The target is the iron-sulfur cluster assembly protein CyaY.

Target sequence: MTETEFLALVDQVLDSIESQADDWAASQDVDIETSRSGNVLTLVFEDGTHVVVNSQAAMQEIWVAARSGGFHYRYDGQHWNDTRGGPRLPDALSQICSEAAGVPVAVRL

Starting binder sequence: MLRELFREFKRKSAEAETEEEVERLLSDFKDEMAGAARTSEDWKLFLELLSEAQEVFDRYLAELRRRAQ

Folding the sequences together gives this model.
């Protein structure tokens, strides 16, 4: 995958996550603020918990920083797989964001 | 404490001999910052330092690639 293709794919992923987080605020009464600066998306929850999603083009990875640590994902043509064998990106974000929000929320990509 | 982690990242990056080392250093830096950030102010500083760390990473990665030629 070229760098241009990677960046376009990441842009779509971050737009999707941002849109879904905005929907949580609108439909599930989740107090969450989103902000986006280039390839960095930040989700801030009511208790001050941050979730940061960004990308690293040199390694073609999406990175997630959460209270539980840092996580890294690579695209295989279909899925964003955890480089350390954990849950895939949508499931991982669902778990992380549900814990931060205090209610079940879902991320689908 | 967050600025000290960033200074350590820069110091170690200058000593890195392979692309894999500098990639690991950036990954470790992010993990350490996430573990150390507690307040909204900490997270704001982390985001600023992450941007600076990306620039440092890009420079050392380019230097290491030139040395391998």

All structures and binding effects described here are predicted by computation rather than measured in a laboratory.

Q: What does L26->P do in the binder's second helix?

A: It is predicted to be harmful, and the starting sequence remains the working design. Leucine rests against target W63, whereas the proline variant cannot be placed reliably on the target. Proline lacks a backbone amide hydrogen, so it may disturb the helix as well as the contact.

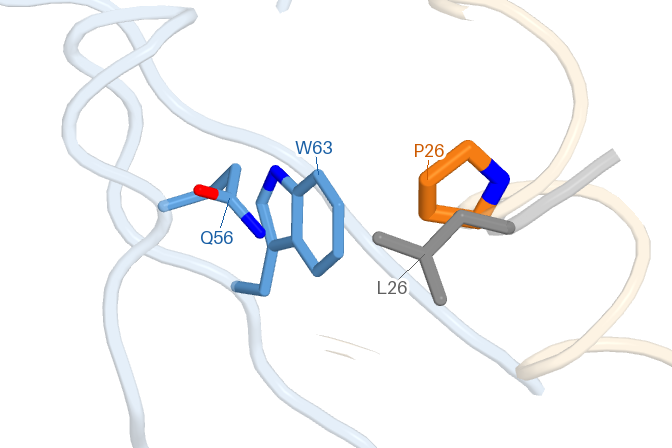
L26->P is shown with the old side chain in gray, the new one in orange, and target Q56 and W63 in blue. Each close-up shows one of several predicted models, with close polar atoms joined by dashes; some don't hold up in repeat predictions, and the text doesn't count them.

Q: How does E23->F, on the same helix, fare?

A: It outperforms the start in silico and is carried forward. Both side chains lie against target M59, but an aromatic ring probably suits that nonpolar methionine better than a charged glutamate does. Binder F46 also gains contact with target V52.

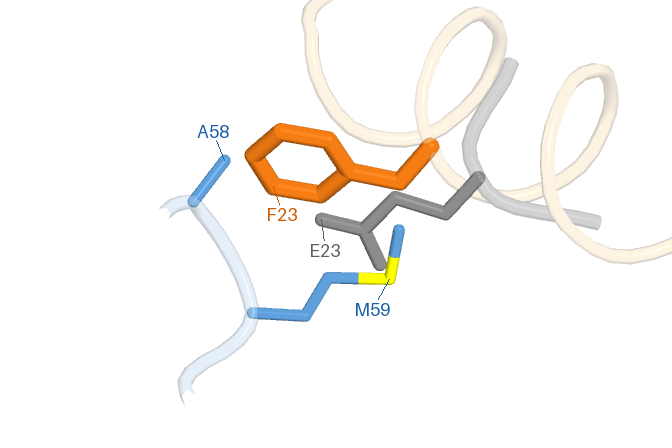
E23->F is shown beside target A58 and M59.

Q: What happens with F23->W and D31->Y together?

A: The predicted effect is strongly negative, and both are dropped. No dependable bound arrangement emerges. In the working design, binder F23 meets target M59, while binder D31 hydrogen-bonds to target H72 and forms a salt bridge with target R84. Losing that charge or adding bulk could be responsible; this round cannot separate the mutations.

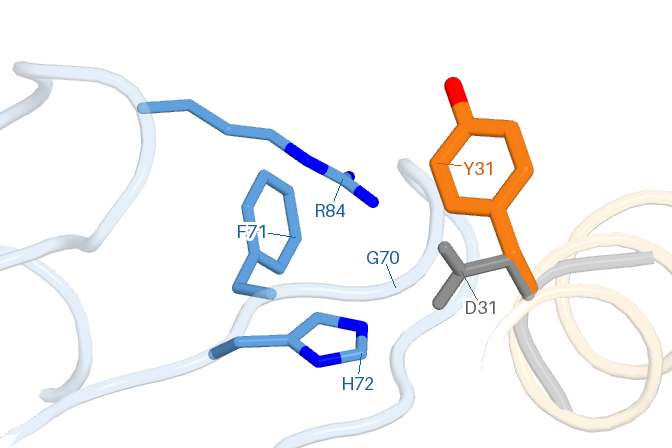
D31->Y is overlaid on the earlier design's pose, with target G70, F71, H72 and R84.

Q: What is the effect of K30->R in the second helix?

A: The modelled interaction gets stronger, and arginine joins the working design. It keeps lysine's hydrogen bond to target N54 and contact with target W63, while adding hydrogen bonds to the target backbone at V52 and W63 and contact with target A65. Its broad guanidinium group plausibly reaches more acceptors in this setting.

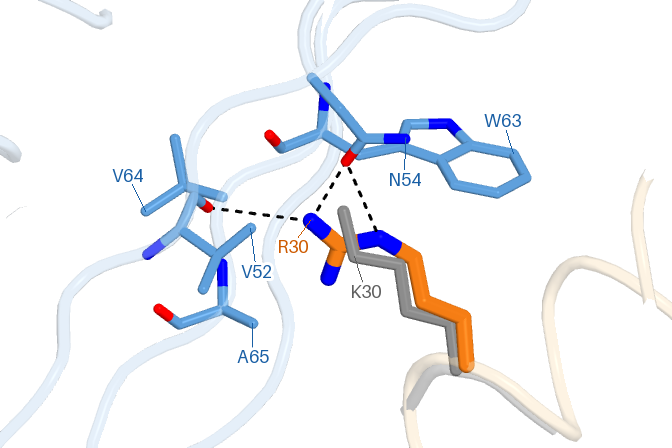
K30->R appears among target V52, N54, W63, V64 and A65.

Q: How does V22->L with R30->K compare?

A: The pair underperforms badly in silico and is set aside. Binder position 22 has no lasting target contact either way. Lysine gives up arginine's backbone hydrogen bonds, binder D31 loses its packing against target G70 and H72, and binder F46 leaves target V52. The reversal probably contributes, though V22->L could also matter within the binder.

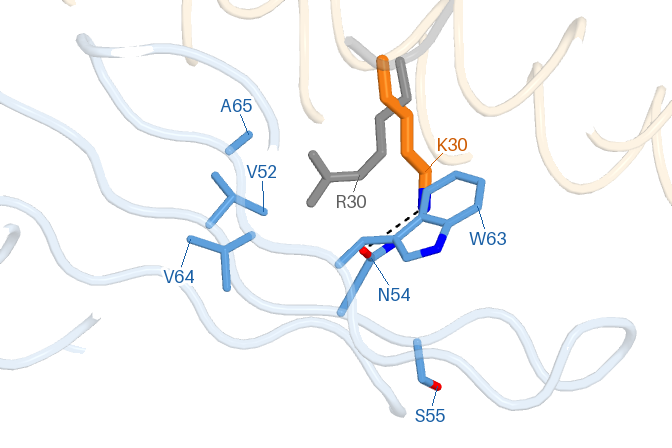
R30->K is drawn with target V52, N54, S55, W63, V64 and A65.

Q: What does S40->T do in the third helix?

A: It is predicted to be harmless but brings no gain, so serine stays. Both small hydroxyl side chains only graze target G48 and H50, apparently leaving the extra methyl group little to do.

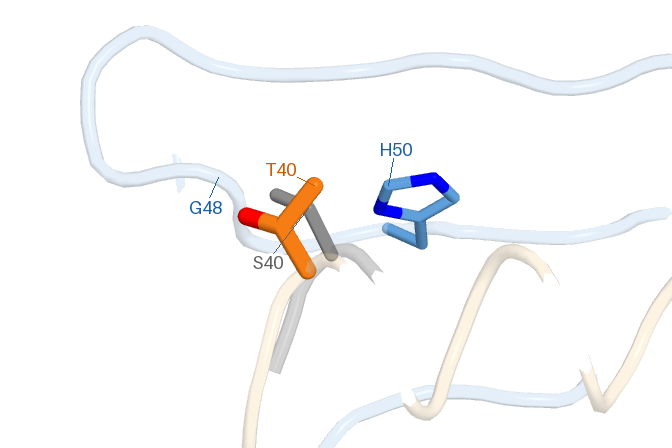
S40->T is shown near target G48 and H50.

Q: What about Q54->L, farther along that helix?

A: The calculation strongly disfavors it, and glutamine stays. Binder Q54 hydrogen-bonds to target Q56. A leucine side chain cannot do so, and the variant has no reliable placement. This suggests that a purely nonpolar group is a poor neighbor for the target's amide.

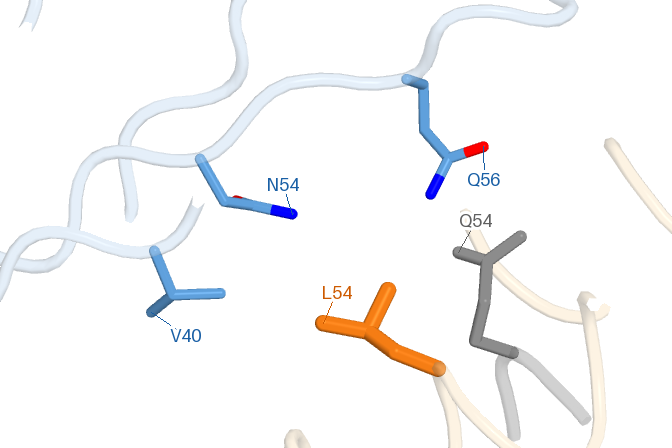
Q54->L is shown with target V40, N54 and Q56.

Q: What comes of combining F23->V and L50->F?

A: The modelled interaction gets weaker, so neither is kept. Binder F23 touches target A58 and M59, but the shorter valine reaches only M59. Binder position 50 goes from skimming target N54 to pressing against target W63, while binder R30 loses its backbone hydrogen bonds and its contact with target A65. The new ring may crowd the arginine, although either mutation could carry the cost.

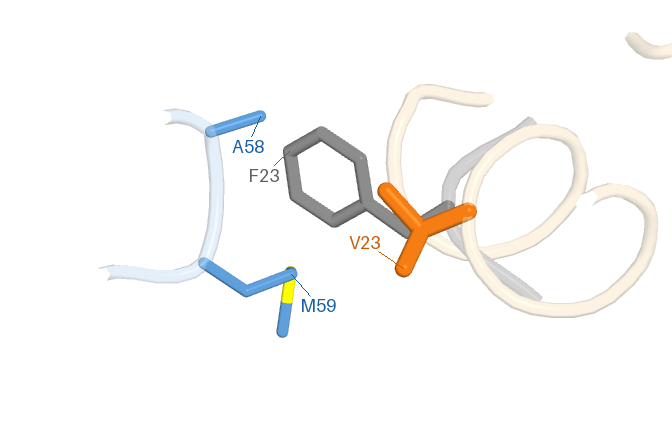
F23->V appears beside target A58 and M59.

Q: How do F46->L and A53->G, both in the third helix, fare?

A: The calculation favors the pair, and both enter the working design. Binder F46 lies against target V52 and A65, whereas leucine only brushes target W63; position 53 makes no persistent contact either way. Elsewhere, binder D31 gains a hydrogen bond to target W63, and binder L50 settles against that ring. Binder L26 shifts from target W63 to Q56, binder S27 leaves W63, and binder R30 loses its bond to the target V52 backbone. Smaller side chains may let the helices reseat, but neither mutation can be credited alone.

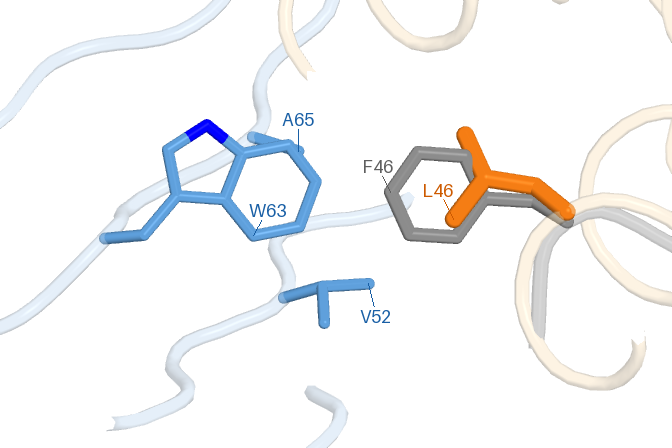
F46->L is drawn with target V52, W63 and A65.

Q: What follows from A34->G with Q54->S?

A: The pair is predicted to be very harmful and is discarded. Binder A34 fits against target A65 and G69, while glycine only skims that patch. Serine loses the hydrogen bond to target Q56. Binder L50 gains contact with target V40 and N54, but binder D31 loses its bond to target W63 and its packing against target G70 and H72. Lost reach or a more flexible helix could explain the result.

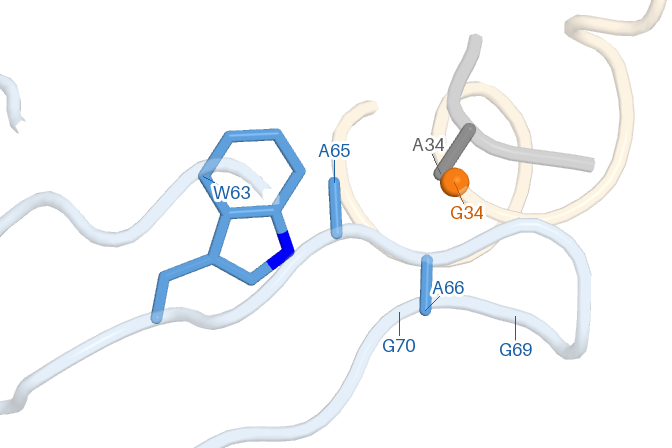
A34->G is shown with target W63, A65, A66, G69 and G70.

Q: What does F57->D do in the third helix?

A: Its predicted effect is negative, so phenylalanine stays. The ring covers target Q56 and A58, whereas aspartate makes no lasting contact, and binder Q54 loses its bond to target Q56. New hydrogen bonds, from the binder F23 backbone to target Q56 and from binder R30 to the target S55 backbone, apparently fail to compensate.

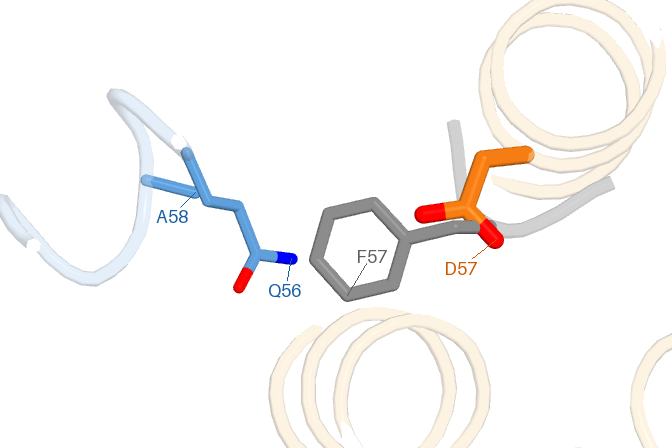
F57->D appears next to target Q56 and A58.

Q: How does L61->V, a turn farther on, compare?

A: It performs about equally in silico, and leucine is retained. Binder L61 only brushes target A58, and valine gives up that marginal contact at no evident cost.

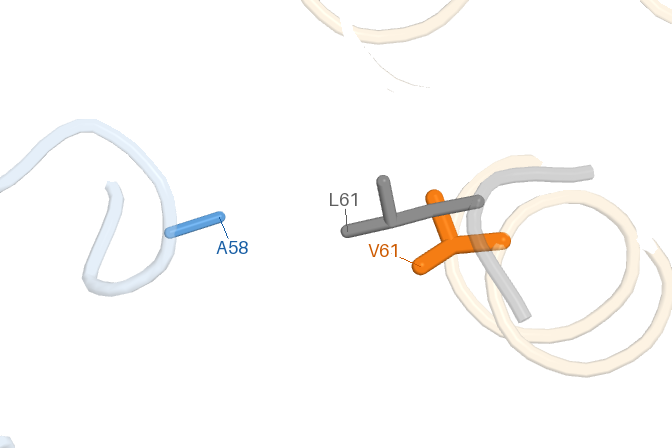
L61->V is shown near target A58.

Q: What happens when W43->M accompanies Q54->T?

A: The modelled interaction gets much weaker, and the working design is unchanged. Binder W43 spans target H50, V52, A65 and A66, while methionine holds only H50. Threonine replaces the hydrogen bond to target Q56 with a light touch, and binder D31 loses its bond to target W63 and packing against target H72. Losing the broad indole surface is a plausible cause, though it is not tested alone.

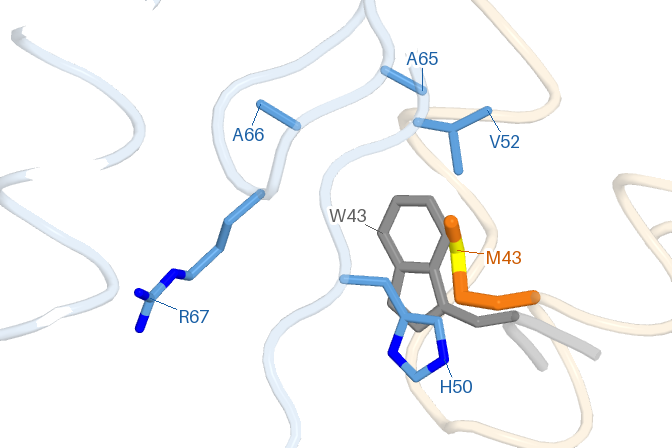
W43->M is drawn with target H50, V52, A65, A66 and R67.

Q: What is the effect of L61->A?

A: It underperforms in silico and is not kept. The faint contact with target A58 disappears, and binder L26 loses contact with target Q56. Since valine also lacks the A58 contact without penalty, some nonpolar bulk here may instead support the binder's own packing.

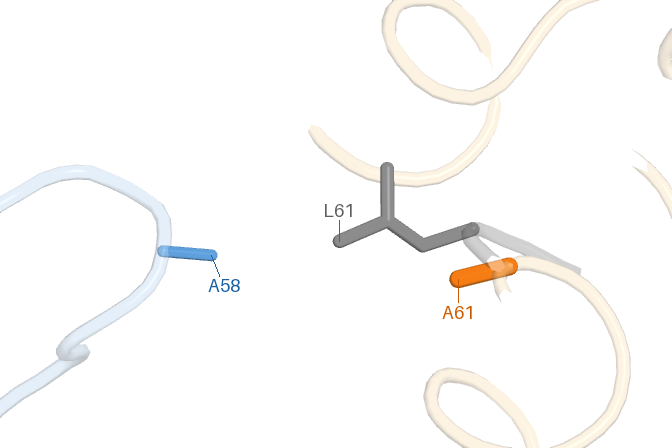
L61->A is shown near target A58.

Q: What does S27->E do in the second helix?

A: The calculation disfavors it, so serine stays. Serine lightly touches target M59 and H72. Glutamate makes fuller contact with both, but brings its negative charge close to target E61, and repulsion may outweigh the added packing.

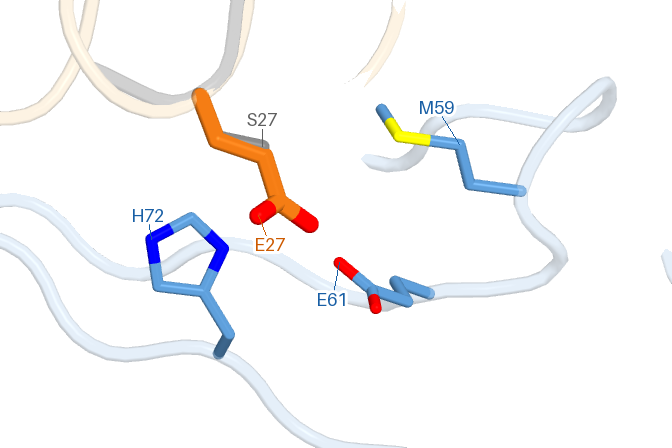
S27->E appears among target M59, E61 and H72.

Q: How does S27->R with F57->Y fare?

A: The predicted effect is negative, and both are dropped. Unlike serine, arginine forms a salt bridge with target E61 and hydrogen bonds to target H72 and T83. However, tyrosine only grazes target A58, giving up phenylalanine's coverage of target Q56 and A58, and binder L26 also leaves Q56. The cost could lie in that lost packing or in accommodating a long charged side chain at position 27.

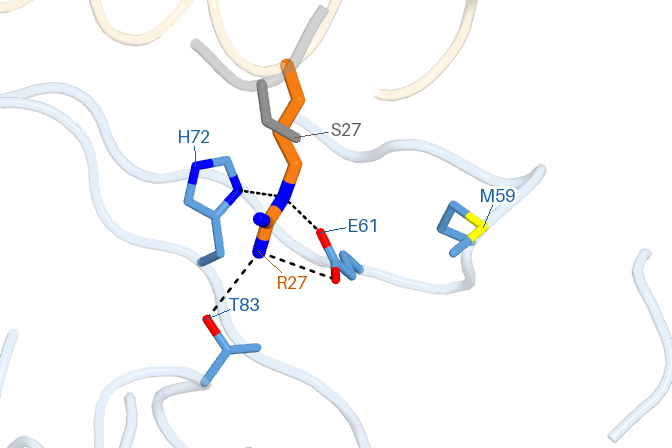
S27->R is drawn with target M59, E61, H72 and T83.

Q: What comes of pairing R30->K with Q54->T?

A: The pair is predicted to be helpful and enters the working design. By this stage, binder R30 only rests against target W63; lysine keeps that contact and restores the hydrogen bond to target N54. Threonine trades the bond to target Q56 for a slight touch, while binder L50 gains contact with target N54 and binder F57 with target M59. Both mutations appear in earlier unfavorable pairs, so their value seems to depend on the surrounding sequence, or their earlier partners carry the cost.

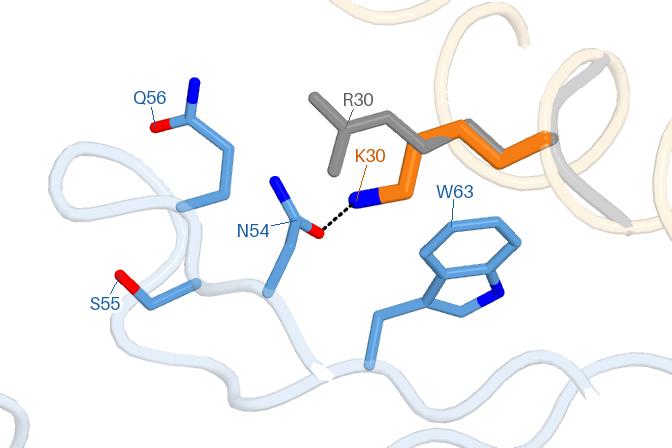
R30->K is shown with target N54, S55, Q56 and W63.

Q: What do R38->E, in a binder loop, and E52->K, in the third helix, do?

A: The predicted effect is neutral, and neither is adopted. Neither position holds a lasting target contact before or after, which probably explains why the charge reversals are tolerated, even though binder L26 loses contact with target Q56.

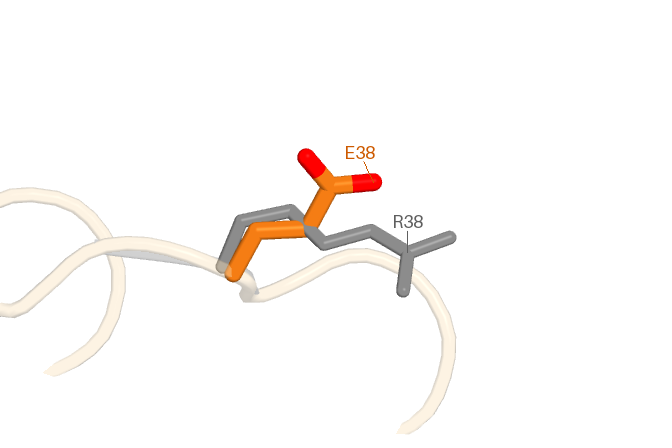
R38->E is shown with no target residue close enough to draw.

Q: How does F23->I compare?

A: It is predicted to be harmless, with no advantage, so phenylalanine stays. Isoleucine also reaches target A58 and M59, suggesting that nonpolar reach matters more than aromaticity. Binder L50 gains contact with target V40, while binder D31 and F57 lose target G70 and M59, respectively.

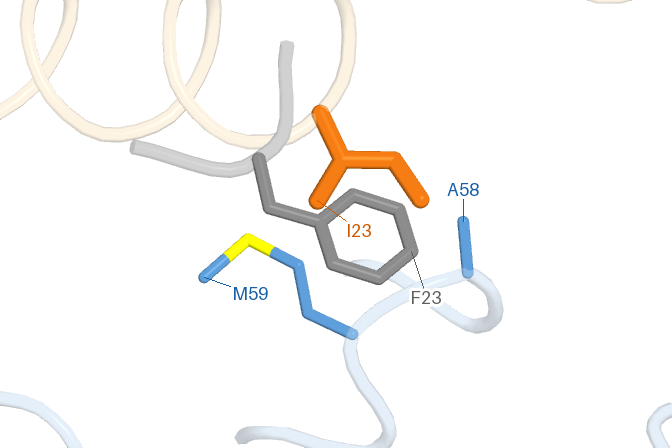
F23->I appears beside target A58 and M59.

The best design overall carries E23->F, F46->L, A53->G and Q54->T, with position 30 back at lysine, and it far outperforms the start in silico.

Final binder sequence: MLRELFREFKRKSAEAETEEEVFRLLSDFKDEMAGAARTSEDWKLLLELLSEGTEVFDRYLAELRRRAQ

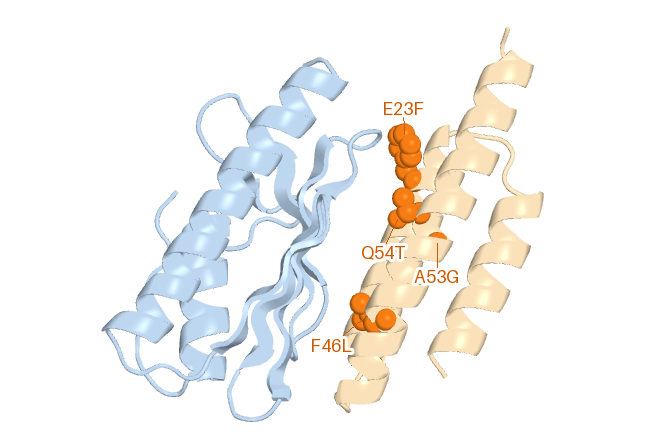
The final complex shows the target in pale blue and the binder in pale orange, with side chains that differ from the start as orange spheres.

Against CyaY, the predictions favor nonpolar coverage around a few polar anchors. Binder position 23 suits phenylalanine or isoleucine against target A58 and M59, with binder F57 covering target Q56, A58 and M59 and binder L26 beside Q56. Binder W43 supplies a broad ring over target H50, V52, A65 and A66. Binder L47 meets target V52, binder L50 meets target N54 and W63, and the small binder A34 fits against target A65 and G69. Among the polar anchors, binder D31 offers a carboxylate to target W63, H72 and R84, while position 30 suits a long basic side chain that reaches target N54, with lysine or arginine preferred according to context. Support for D31, A34, W43 and L50 comes from contacts and paired mutations, and for L47 from contacts alone.

The calculations also favor the smaller L46 and G53 as a pair, and T54 together with K30. They disfavor proline at binder position 26, glutamate at 27, leucine at 54, aspartate at 57 and trimming 61 to alanine. Extra contacts alone, even a salt bridge, do not guarantee stronger predicted binding.